Interviewer: The target is the sulfurtransferase complex subunit TusB from a Poribacteria bacterium, possibly a single domain of it: MKVLHIVRRPDDAYAMEMIAAQDSSHDLRVAFIQDGVFRPTAPTATRYVVEEDCVARGVEAAAESVTHEQLVDLIFDSDRVISW

The starting binder is an antibody Fv: VH: EVKLHQSGAELVNPGASVKISCKAPGYLYMYYWTEWVKQRPGHGLEWIGEIKLAKGKTNYNEKFKDKATFTADTSSNTAYMQLSSLTSDDSAVYYCAKNDFGYWGQGTTVTVSS VL: DIELTQSPSSMYASLGERVTITCKASQDIEFFLNWFQQKPGKSPKTLIYHAVLLQDGVPSRFSGSGSGQDYSLIISSLEFEDMGIYYCLQYYNLSFTFGGGTKLELK

Co-folded model of the target and the binder:
């Protein structure tokens, strides 16, 4: 099952706990948006940062960069989407 | 509160088929999975299966794979469930839901005459 | 199939009381659980999704907790409109099952 987590804040403890619990059983992906791009770290998941949010904050992408359009494509490719 | 719109109640003969529609508002199209649920009086809720409107991908509960058939019309954001070879056990309220059961339809009552 | 066991099957509670309803899964379901309420003759209304997330428009007196196999719905202070039947639903994989329901009645 393809699961996409969308994380808007750095250091969201509930998001990281859920991601860790789901990682062994599913194809997990995490997209960091808004202030989440400051700390795009997660346990053992494929990670993305939104390019527009990085540019807006003056932050170099610390994970694979995607546009808003590419984020929409990730959402459509997912079986489940969880927004934090 | 966002609601899905389902087609009206059906009174049908045994052995017939019925087709139930479920229309979502356009802004829910990002979450294309439409879930179908059966509720009989005194029997709780059963998941029938799901369809992803954009690709027509389907997942069926094994119990219903020979009973239910899902189709969709992406231009109208409408999902359909056809129930075939109806018996009294198929008399129930049928619900659709979207966005991981975040939004539910109003239900469609199917009554199979005995 | 993953079985969900809800407890209690029915209960009476007073206005303002804290109510806890539990759902135990037959295996780890990794937060893939929703809570919903159904009033007589009405469609279900989702209260909590992904075990812990409050649905938009649902009063903050509702909350969800748990992990692994054990999950709870909590109503911090019962109100008259909270009467009805509460169900849990798991969607851990592409096979979904519902709890048997908990009927909540005013004492």
């Amino acid at each position: 099952m393809k699961v996409l987590h969308i994380v808007r804040r750095p250091d969201d403890a509930y998001a990281m706990e859920m991601i860790a619990a789901q990682d062994s059983s599913h194809d997990l992906r995490v997209a960091f948006i808004q202030d989440g791009v400051f700390r795009p770290t997660a346990p053992t998941a494929t990670r993305y940062v939104v390019e527009e949010d990085c540019v807006a904050r003056g932050v170099e992408a610390a994970a694979e960069s995607v546009t808003h359009e590419q984020l929409v494509d990730l959402i459509f490719d997912s079986d489940r989407v969880i927004s934090w | 509160e966002v609601k899905l719109h389902q087609s009206g109640a059906e009174l049908v003969n045994p052995g017939a088929s019925v087709k139930i529609s479920c229309k979502a508002p356009g802004y829910l199209y990002m979450y294309y999975w439409t879930e179908w649920v059966k509720q009989r009086p005194g029997h709780g809720l059963e998941w029938i299966g799901e369809i992803k409107l954009a690709k027509g991908k389907t997942n069926y509960n094994e119990k219903f794979k020979d009973k239910a058939t899902f189709t969709a019309d992406t231009s109208s954001n409408t999902a359909y469930m056809q129930l075939s070879s109806l018996t009294s056990d198929d008399s129930a309220v049928y619900y659709c839901a979207k966005n991981d059961f975040g939004y539910w339809g109003q239900g469609t009552t199917v009554t199979v005459s005995s | 199939d993953i079985e969900l066991t809800q407890s209690p099957s029915s209960m009476y509670a007073s206005l303002g009381e804290r109510v806890t309803i539990t759902c135990k899964a037959s295996q780890d379901i990794e937060f893939f659980l929703n809570w919903f309420q159904q009033k007589p003759g009405k469609s279900p209304k989702t209260l909590i999704y992904h075990a812990v997330l409050l649905q938009d428009g649902v009063p903050s007196r509702f909350s969800g907790s748990g992990s692994g196999q054990d999950y709870s719905l909590i109503i911090s202070s019962l109100e008259f409109e909270d009467m009805g039947i509460y169900y849990c639903l798991q969607y851990y994989n592409l096979s979904f099952t519902f709890g048997g329901g908990t009927k909540l009645e005013l004492k």

Where does it sit?

Designer: Across the target's helical Glu17 to Ser25 and Phe76, strand residues Arg80 to Ser83, and loop residues including Met1, His26, Asp79 and Trp84. All structures and binding effects here come from computation, not measurement. Binder residues carry H: or L: for heavy or light chain, each numbered sequentially; unprefixed residues are the target's.

Interviewer: Does the first candidate, L:F31L+L:Y91Q+L:L94G, improve binding?

Designer: No, predicted binding declines. L:Phe31 rests on Glu17, Met18 and Ala21, L:Tyr91 on Arg80, and L:Leu94 on Met1. Shrinking them together plausibly removes too much packing, but the candidate has no reliable pose to confirm that.

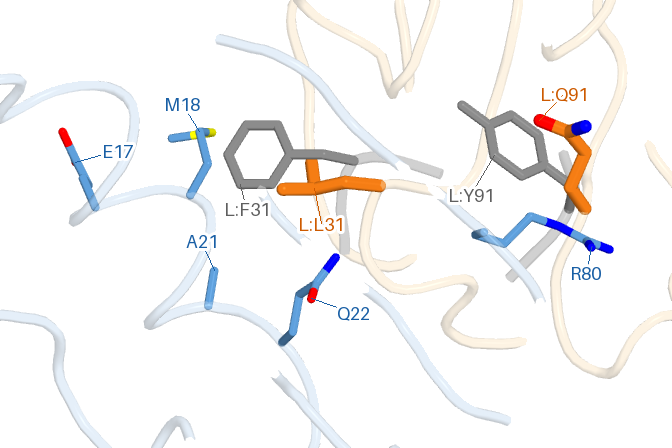
L:F31L and L:Y91Q near Met18, Ala21 and Arg80, with old side chains gray, new ones orange and target residues blue. In every panel, a dashed line is a polar contact in that particular model; the text goes by what most predictions agree on, which may be fewer bonds.

Interviewer: How would you classify H:Y32F+L:F32T+L:Y91T?

Designer: Predicted binding decreases. The original rings cover Phe76 (H:Tyr32), Arg80 (L:Tyr91), and Met1, Val3, Gln22 and His26 (L:Phe32). Threonines probably cover less, though the pose is again uncertain. The start remains the running best.

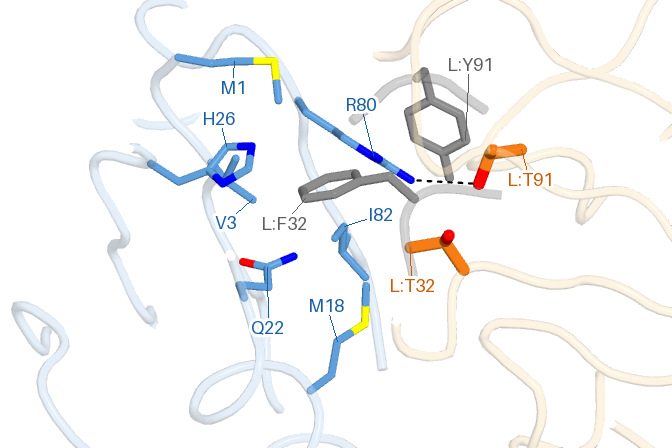
L:F32T and L:Y91T near Met1, Val3, His26 and Arg80.

Interviewer: Is L:Y92W likely to hurt?

Designer: No, it should help, and it carries forward. In CDR-L3, tryptophan gives up tyrosine's hydrogen bond to Ser25 but keeps the packing and backbone hydrogen bond with His26. Its broader ring may suit that histidine better.

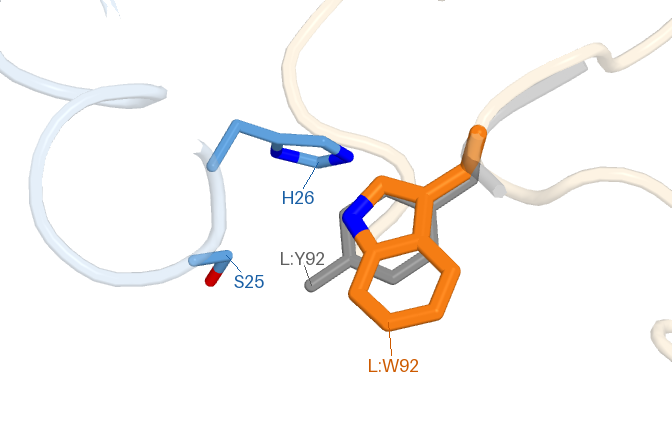
L:Y92W beside Ser25 and His26.

Interviewer: How do you rate H:L28I+L:F31Y+L:F96L?

Designer: Most likely beneficial, so all three stay. H:Ile28 reaches Phe76, where leucine has no steady contact. L:Tyr31 keeps the ring against Met18 and Ala21 and adds a hydrogen bond to Glu17, while L:Leu96 largely withdraws from Arg80. Elsewhere, L:His50 gains a hydrogen bond to Gln22. The credit can't be divided.

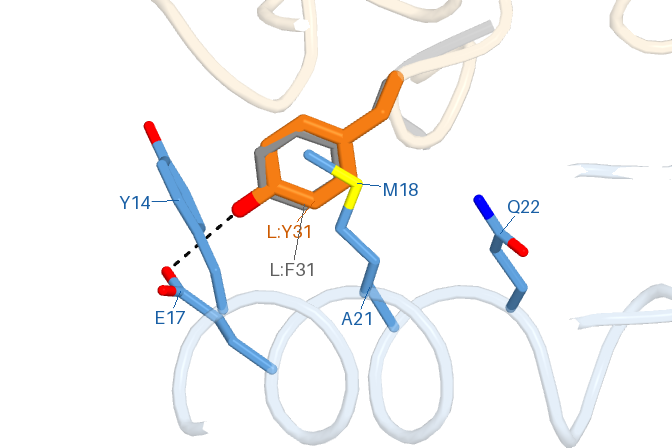
L:F31Y beside Glu17, Met18 and Ala21.

Interviewer: Your estimate for H:E35L+L:W92F+L:L94R?

Designer: It likely impairs binding, and is dropped. L:Arg94 forms a salt bridge with Asp79 but loses leucine's packing on Met1. L:Phe92 still meets His26, without the backbone hydrogen bond or Ser25 contact, and H:Leu35 loses a faint touch on Arg80. The new charge pair apparently can't offset the losses.

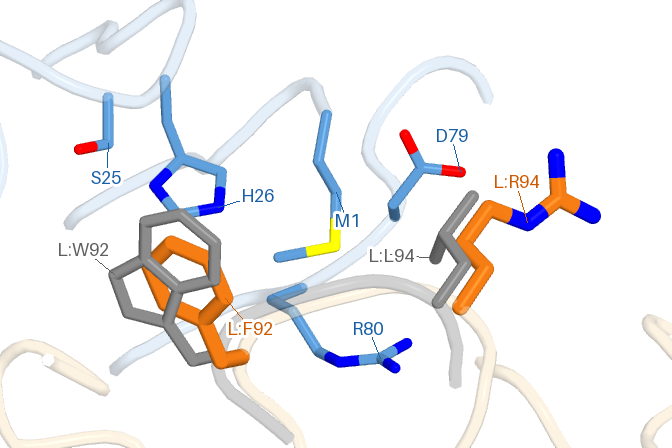
L:W92F and L:L94R near Met1, His26 and Asp79.

Interviewer: Does H:G102D outperform the running best?

Designer: No, it is predicted to underperform. Neither residue steadily touches the target, so contacts don't explain this. CDR-H3 might need glycine's flexibility.

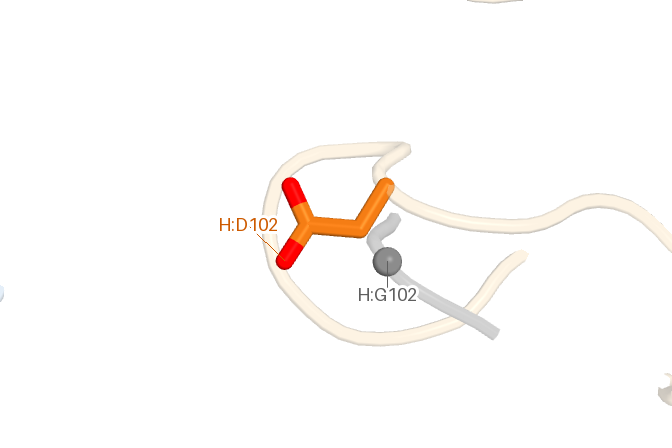
H:G102D, with no target residue close enough to draw.

Interviewer: Does binding improve with H:Y31F+H:Y32L+H:L53P?

Designer: Yes, predicted binding improves, making this the running best. In CDR-H1, H:Phe31 keeps tyrosine's contact with Phe76, and H:Leu32 nestles against that ring, which H:Tyr32 by now only grazes. Nonpolar neighbours should suit a phenylalanine, although H:Pro53, off the interface like the leucine it replaces, could contribute too.

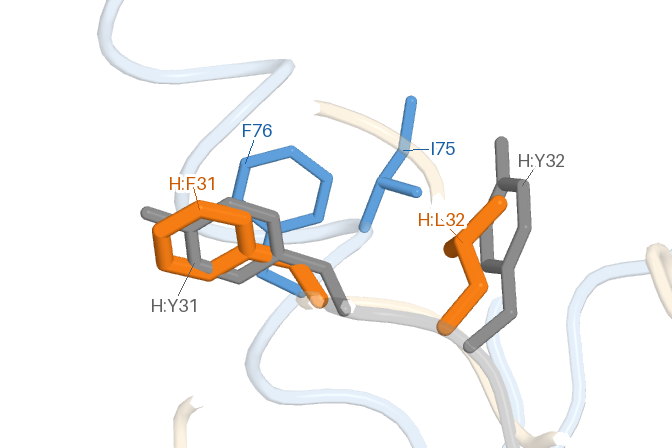
H:Y31F and H:Y32L beside Ile75 and Phe76.

Interviewer: Increased, decreased or unchanged for L:F32V+L:Y49R+L:V52I?

Designer: Sharply decreased, by prediction. L:Val32 meets only Met18, abandoning the patch around Val3 and His26. L:Ile52 keeps Tyr14 but loses Met18, and L:Arg49 brushes Ser83 just as tyrosine does. Meanwhile L:Glu30 loses its hydrogen bonds to Gln22 and Ser25 and approaches Glu17, a like charge.

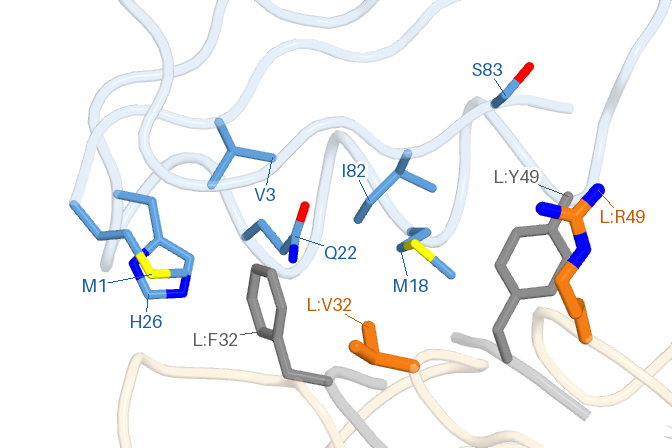
L:F32V and L:Y49R near Val3, Met18, His26 and Ser83.

Interviewer: Would H:K52D hurt the interaction?

Designer: Yes, it likely hurts badly. H:Lys52 in CDR-H2 hydrogen-bonds to the backbone of Phe76 and Ser78. Aspartate is shorter, cannot donate to backbone carbonyls and would bring negative charge near Asp79. That is inference, since the candidate's placement is uncertain.

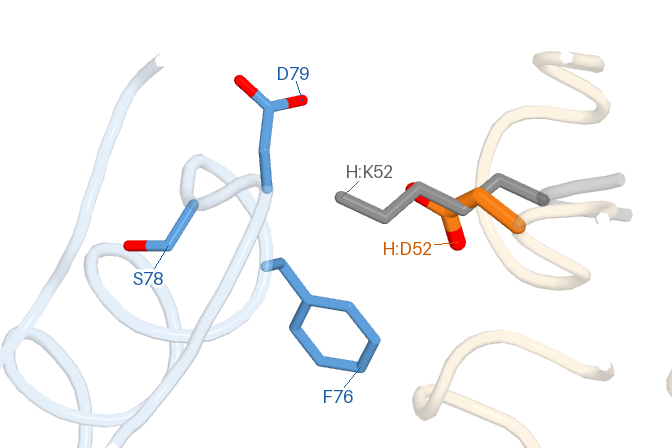
H:K52D near Phe76, Ser78 and Asp79.

Interviewer: Your rating of L:F32Y+L:L53I+L:L94V?

Designer: Most likely very harmful. L:Tyr32 adds a hydrogen bond to Gln22 but loses Met1, and the shorter L:Val94 hardly reaches Met1 and leaves Asp79. L:Ile53 retains leucine's contact with Trp84, while L:Glu30 loses its bond to His26. Uncovering the hydrophobic Met1 may be the main cost.

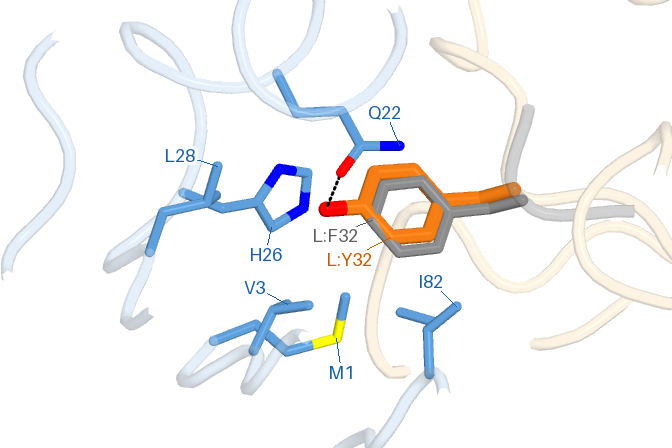
L:F32Y among Met1, Val3, Gln22 and His26.

Interviewer: Does H:F31W+L:F32I+L:Y91G improve, impair or maintain binding?

Designer: It likely impairs it severely. It enlarges the ring beside Phe76 and removes those over Val3 and Arg80. No trustworthy pose emerges, so the cause stays unresolved.

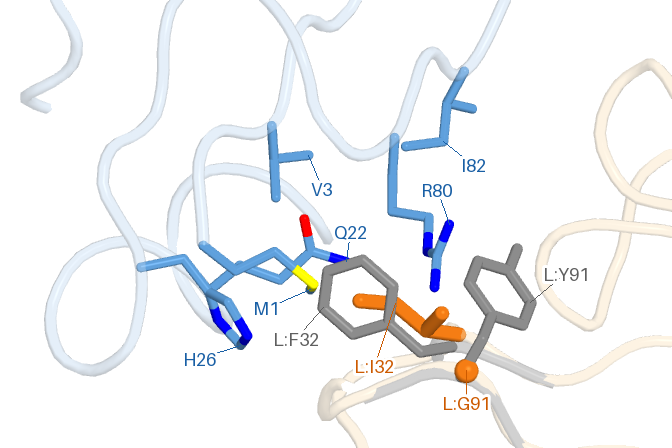
L:F32I and L:Y91G, laid onto the earlier design's pose, near Val3, His26 and Arg80.

Interviewer: Does L:E30W+L:L53N+L:W92T beat the running best?

Designer: No, it is expected to fall short. L:Trp30 keeps the backbone bond to Gln22 but trades glutamate's hydrogen bonds to Ser25 and His26 for packing. L:Thr92 retains only its backbone bond to His26, and polar L:Asn53 merely skims Trp84, where leucine sits snugly. L:Tyr31 also loses its bond to Glu17.

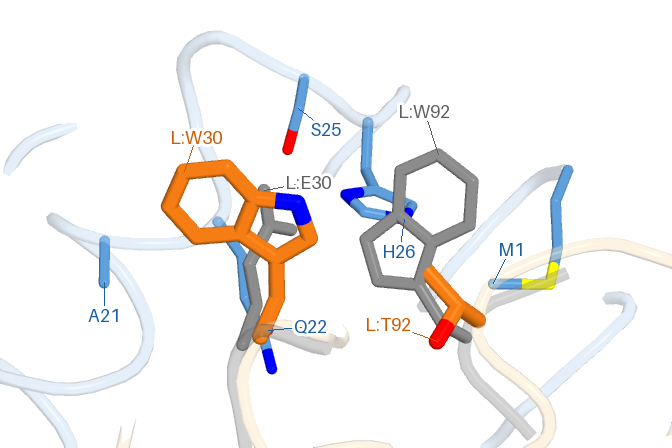
L:E30W and L:W92T near Gln22, Ser25 and His26.

Interviewer: Is binding any better with L:A51T?

Designer: Yes, it is predicted to improve, and the substitution is kept. Neither residue makes steady target contact, so the reason is unclear; threonine may help shape CDR-L2.

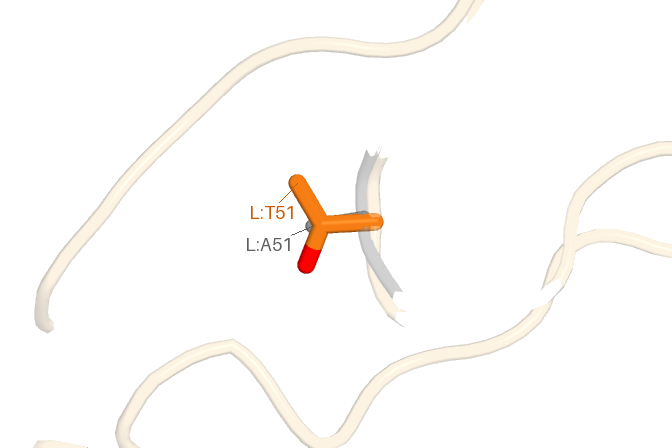
L:A51T, with no target residue within drawing range.

Interviewer: How do you classify L:Y31L+L:Y49H+L:Y91R?

Designer: As a large predicted decrease. L:Leu31 keeps Met18 but loses Glu17 and Ala21. Framework L:Tyr49 now bonds to Val81's backbone and lies against Ile82; histidine does neither here. L:Arg91 still meets Arg80 and gains a backbone hydrogen bond, but puts positive charges together, and the salt bridge from H:Glu50 to Arg80 disappears.

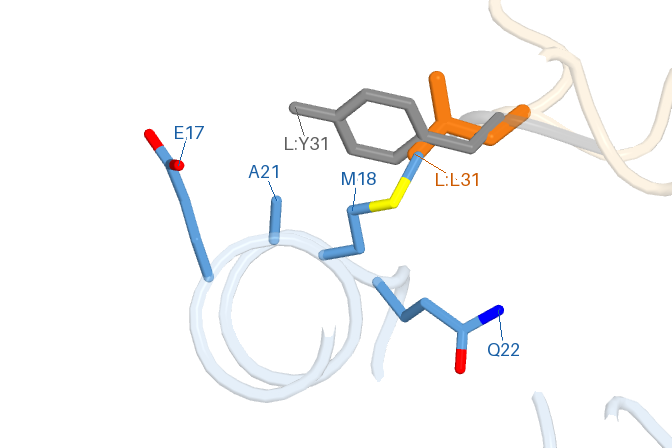
L:Y31L beside Glu17, Met18 and Ala21.

Interviewer: Is H:K57M+H:D100A+L:Y49H likely to do damage?

Designer: No, the interaction probably stays the same, and so does the running best. H:Met57 forfeits lysine's salt bridge with Asp79, H:Ala100 loses marginal contacts around Arg80, and L:His49 keeps Ile82 without the Val81 bond. Those polar contacts seem dispensable here, which suggests L:Y49H alone doesn't explain the previous drop.

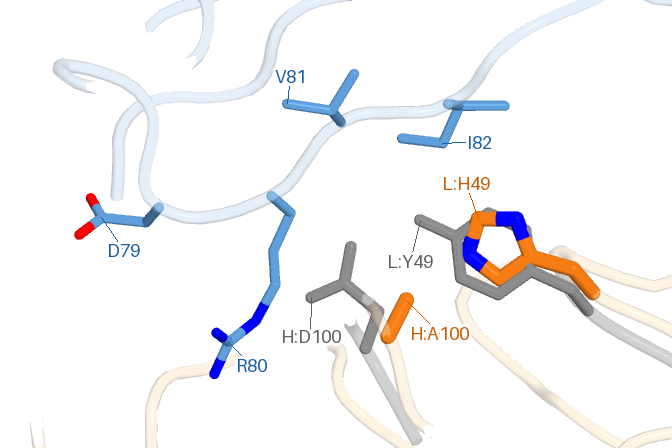
L:Y49H and H:D100A near Arg80, Val81 and Ile82.

Interviewer: How would you rate H:F31L+H:K57H+L:H50Y?

Designer: Very harmful, most likely. H:Leu31 still touches Phe76, and H:His57 loses the seemingly dispensable Asp79 bridge. L:Tyr50 keeps histidine's contacts with Gln22 and Ile82 and adds His5, Met18 and Trp84. But L:Glu30 loses its bonds to Gln22, Ser25 and His26, ending up beside negatively charged Asp23. The larger ring may be displacing the light chain.

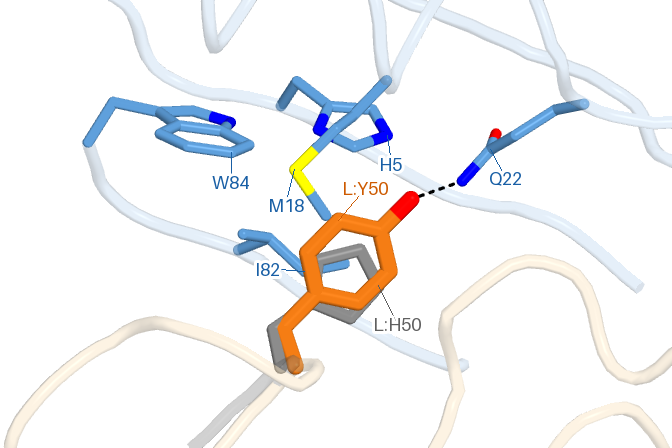
L:H50Y among His5, Met18, Gln22, Ile82 and Trp84.

Interviewer: Which design comes out best?

Designer: The one carrying H:L28I+H:Y31F+H:Y32L+H:L53P+L:F31Y+L:A51T+L:Y92W+L:F96L. It has a confidently modelled interface and is predicted to bind far better than the start: VH: EVKLHQSGAELVNPGASVKISCKAPGYIYMFLWTEWVKQRPGHGLEWIGEIKPAKGKTNYNEKFKDKATFTADTSSNTAYMQLSSLTSDDSAVYYCAKNDFGYWGQGTTVTVSS VL: DIELTQSPSSMYASLGERVTITCKASQDIEYFLNWFQQKPGKSPKTLIYHTVLLQDGVPSRFSGSGSGQDYSLIISSLEFEDMGIYYCLQYWNLSLTFGGGTKLELK

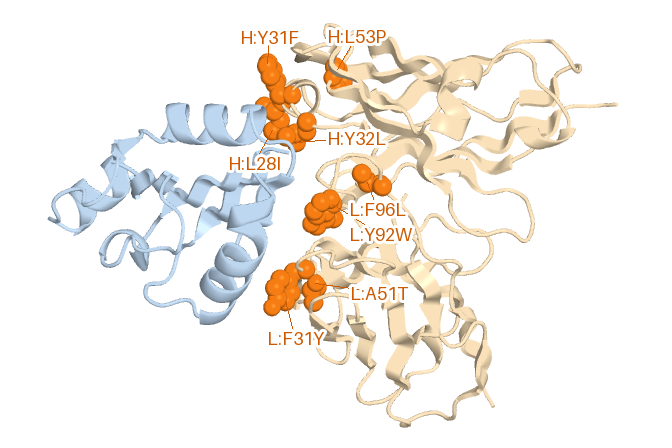
The whole final complex, with the target pale blue, the binder pale orange and side chains that differ from the start as orange spheres.

Interviewer: What does this target want from a binder?

Designer: The predictions favor nonpolar side chains around Phe76, from H:Ile28, H:Phe31 and H:Leu32. Beside them, H:Lys52 and H:Trp33 donate hydrogen bonds to the target's backbone, while H:Glu50 and L:Tyr91 meet Arg80 with an opposite charge and a ring.

On the light chain they favor L:Trp92 against His26, L:Phe32 and L:Leu94 covering Met1, L:Tyr31 reaching Glu17, and L:Leu53 on Trp84, with L:Glu30 and L:His50 hydrogen-bonding around Gln22. The clearest evidence is for L:Trp92, H:Lys52 and, away from the interface, L:Thr51 and H:Gly102, since those positions change singly.

They disfavor aspartate in place of H:Lys52 or H:Gly102 and, judging from combined substitutions, replacing L:Phe32 or L:Tyr91, placing positive charge by Arg80, or gaining contacts at the expense of L:Glu30's hydrogen bonds.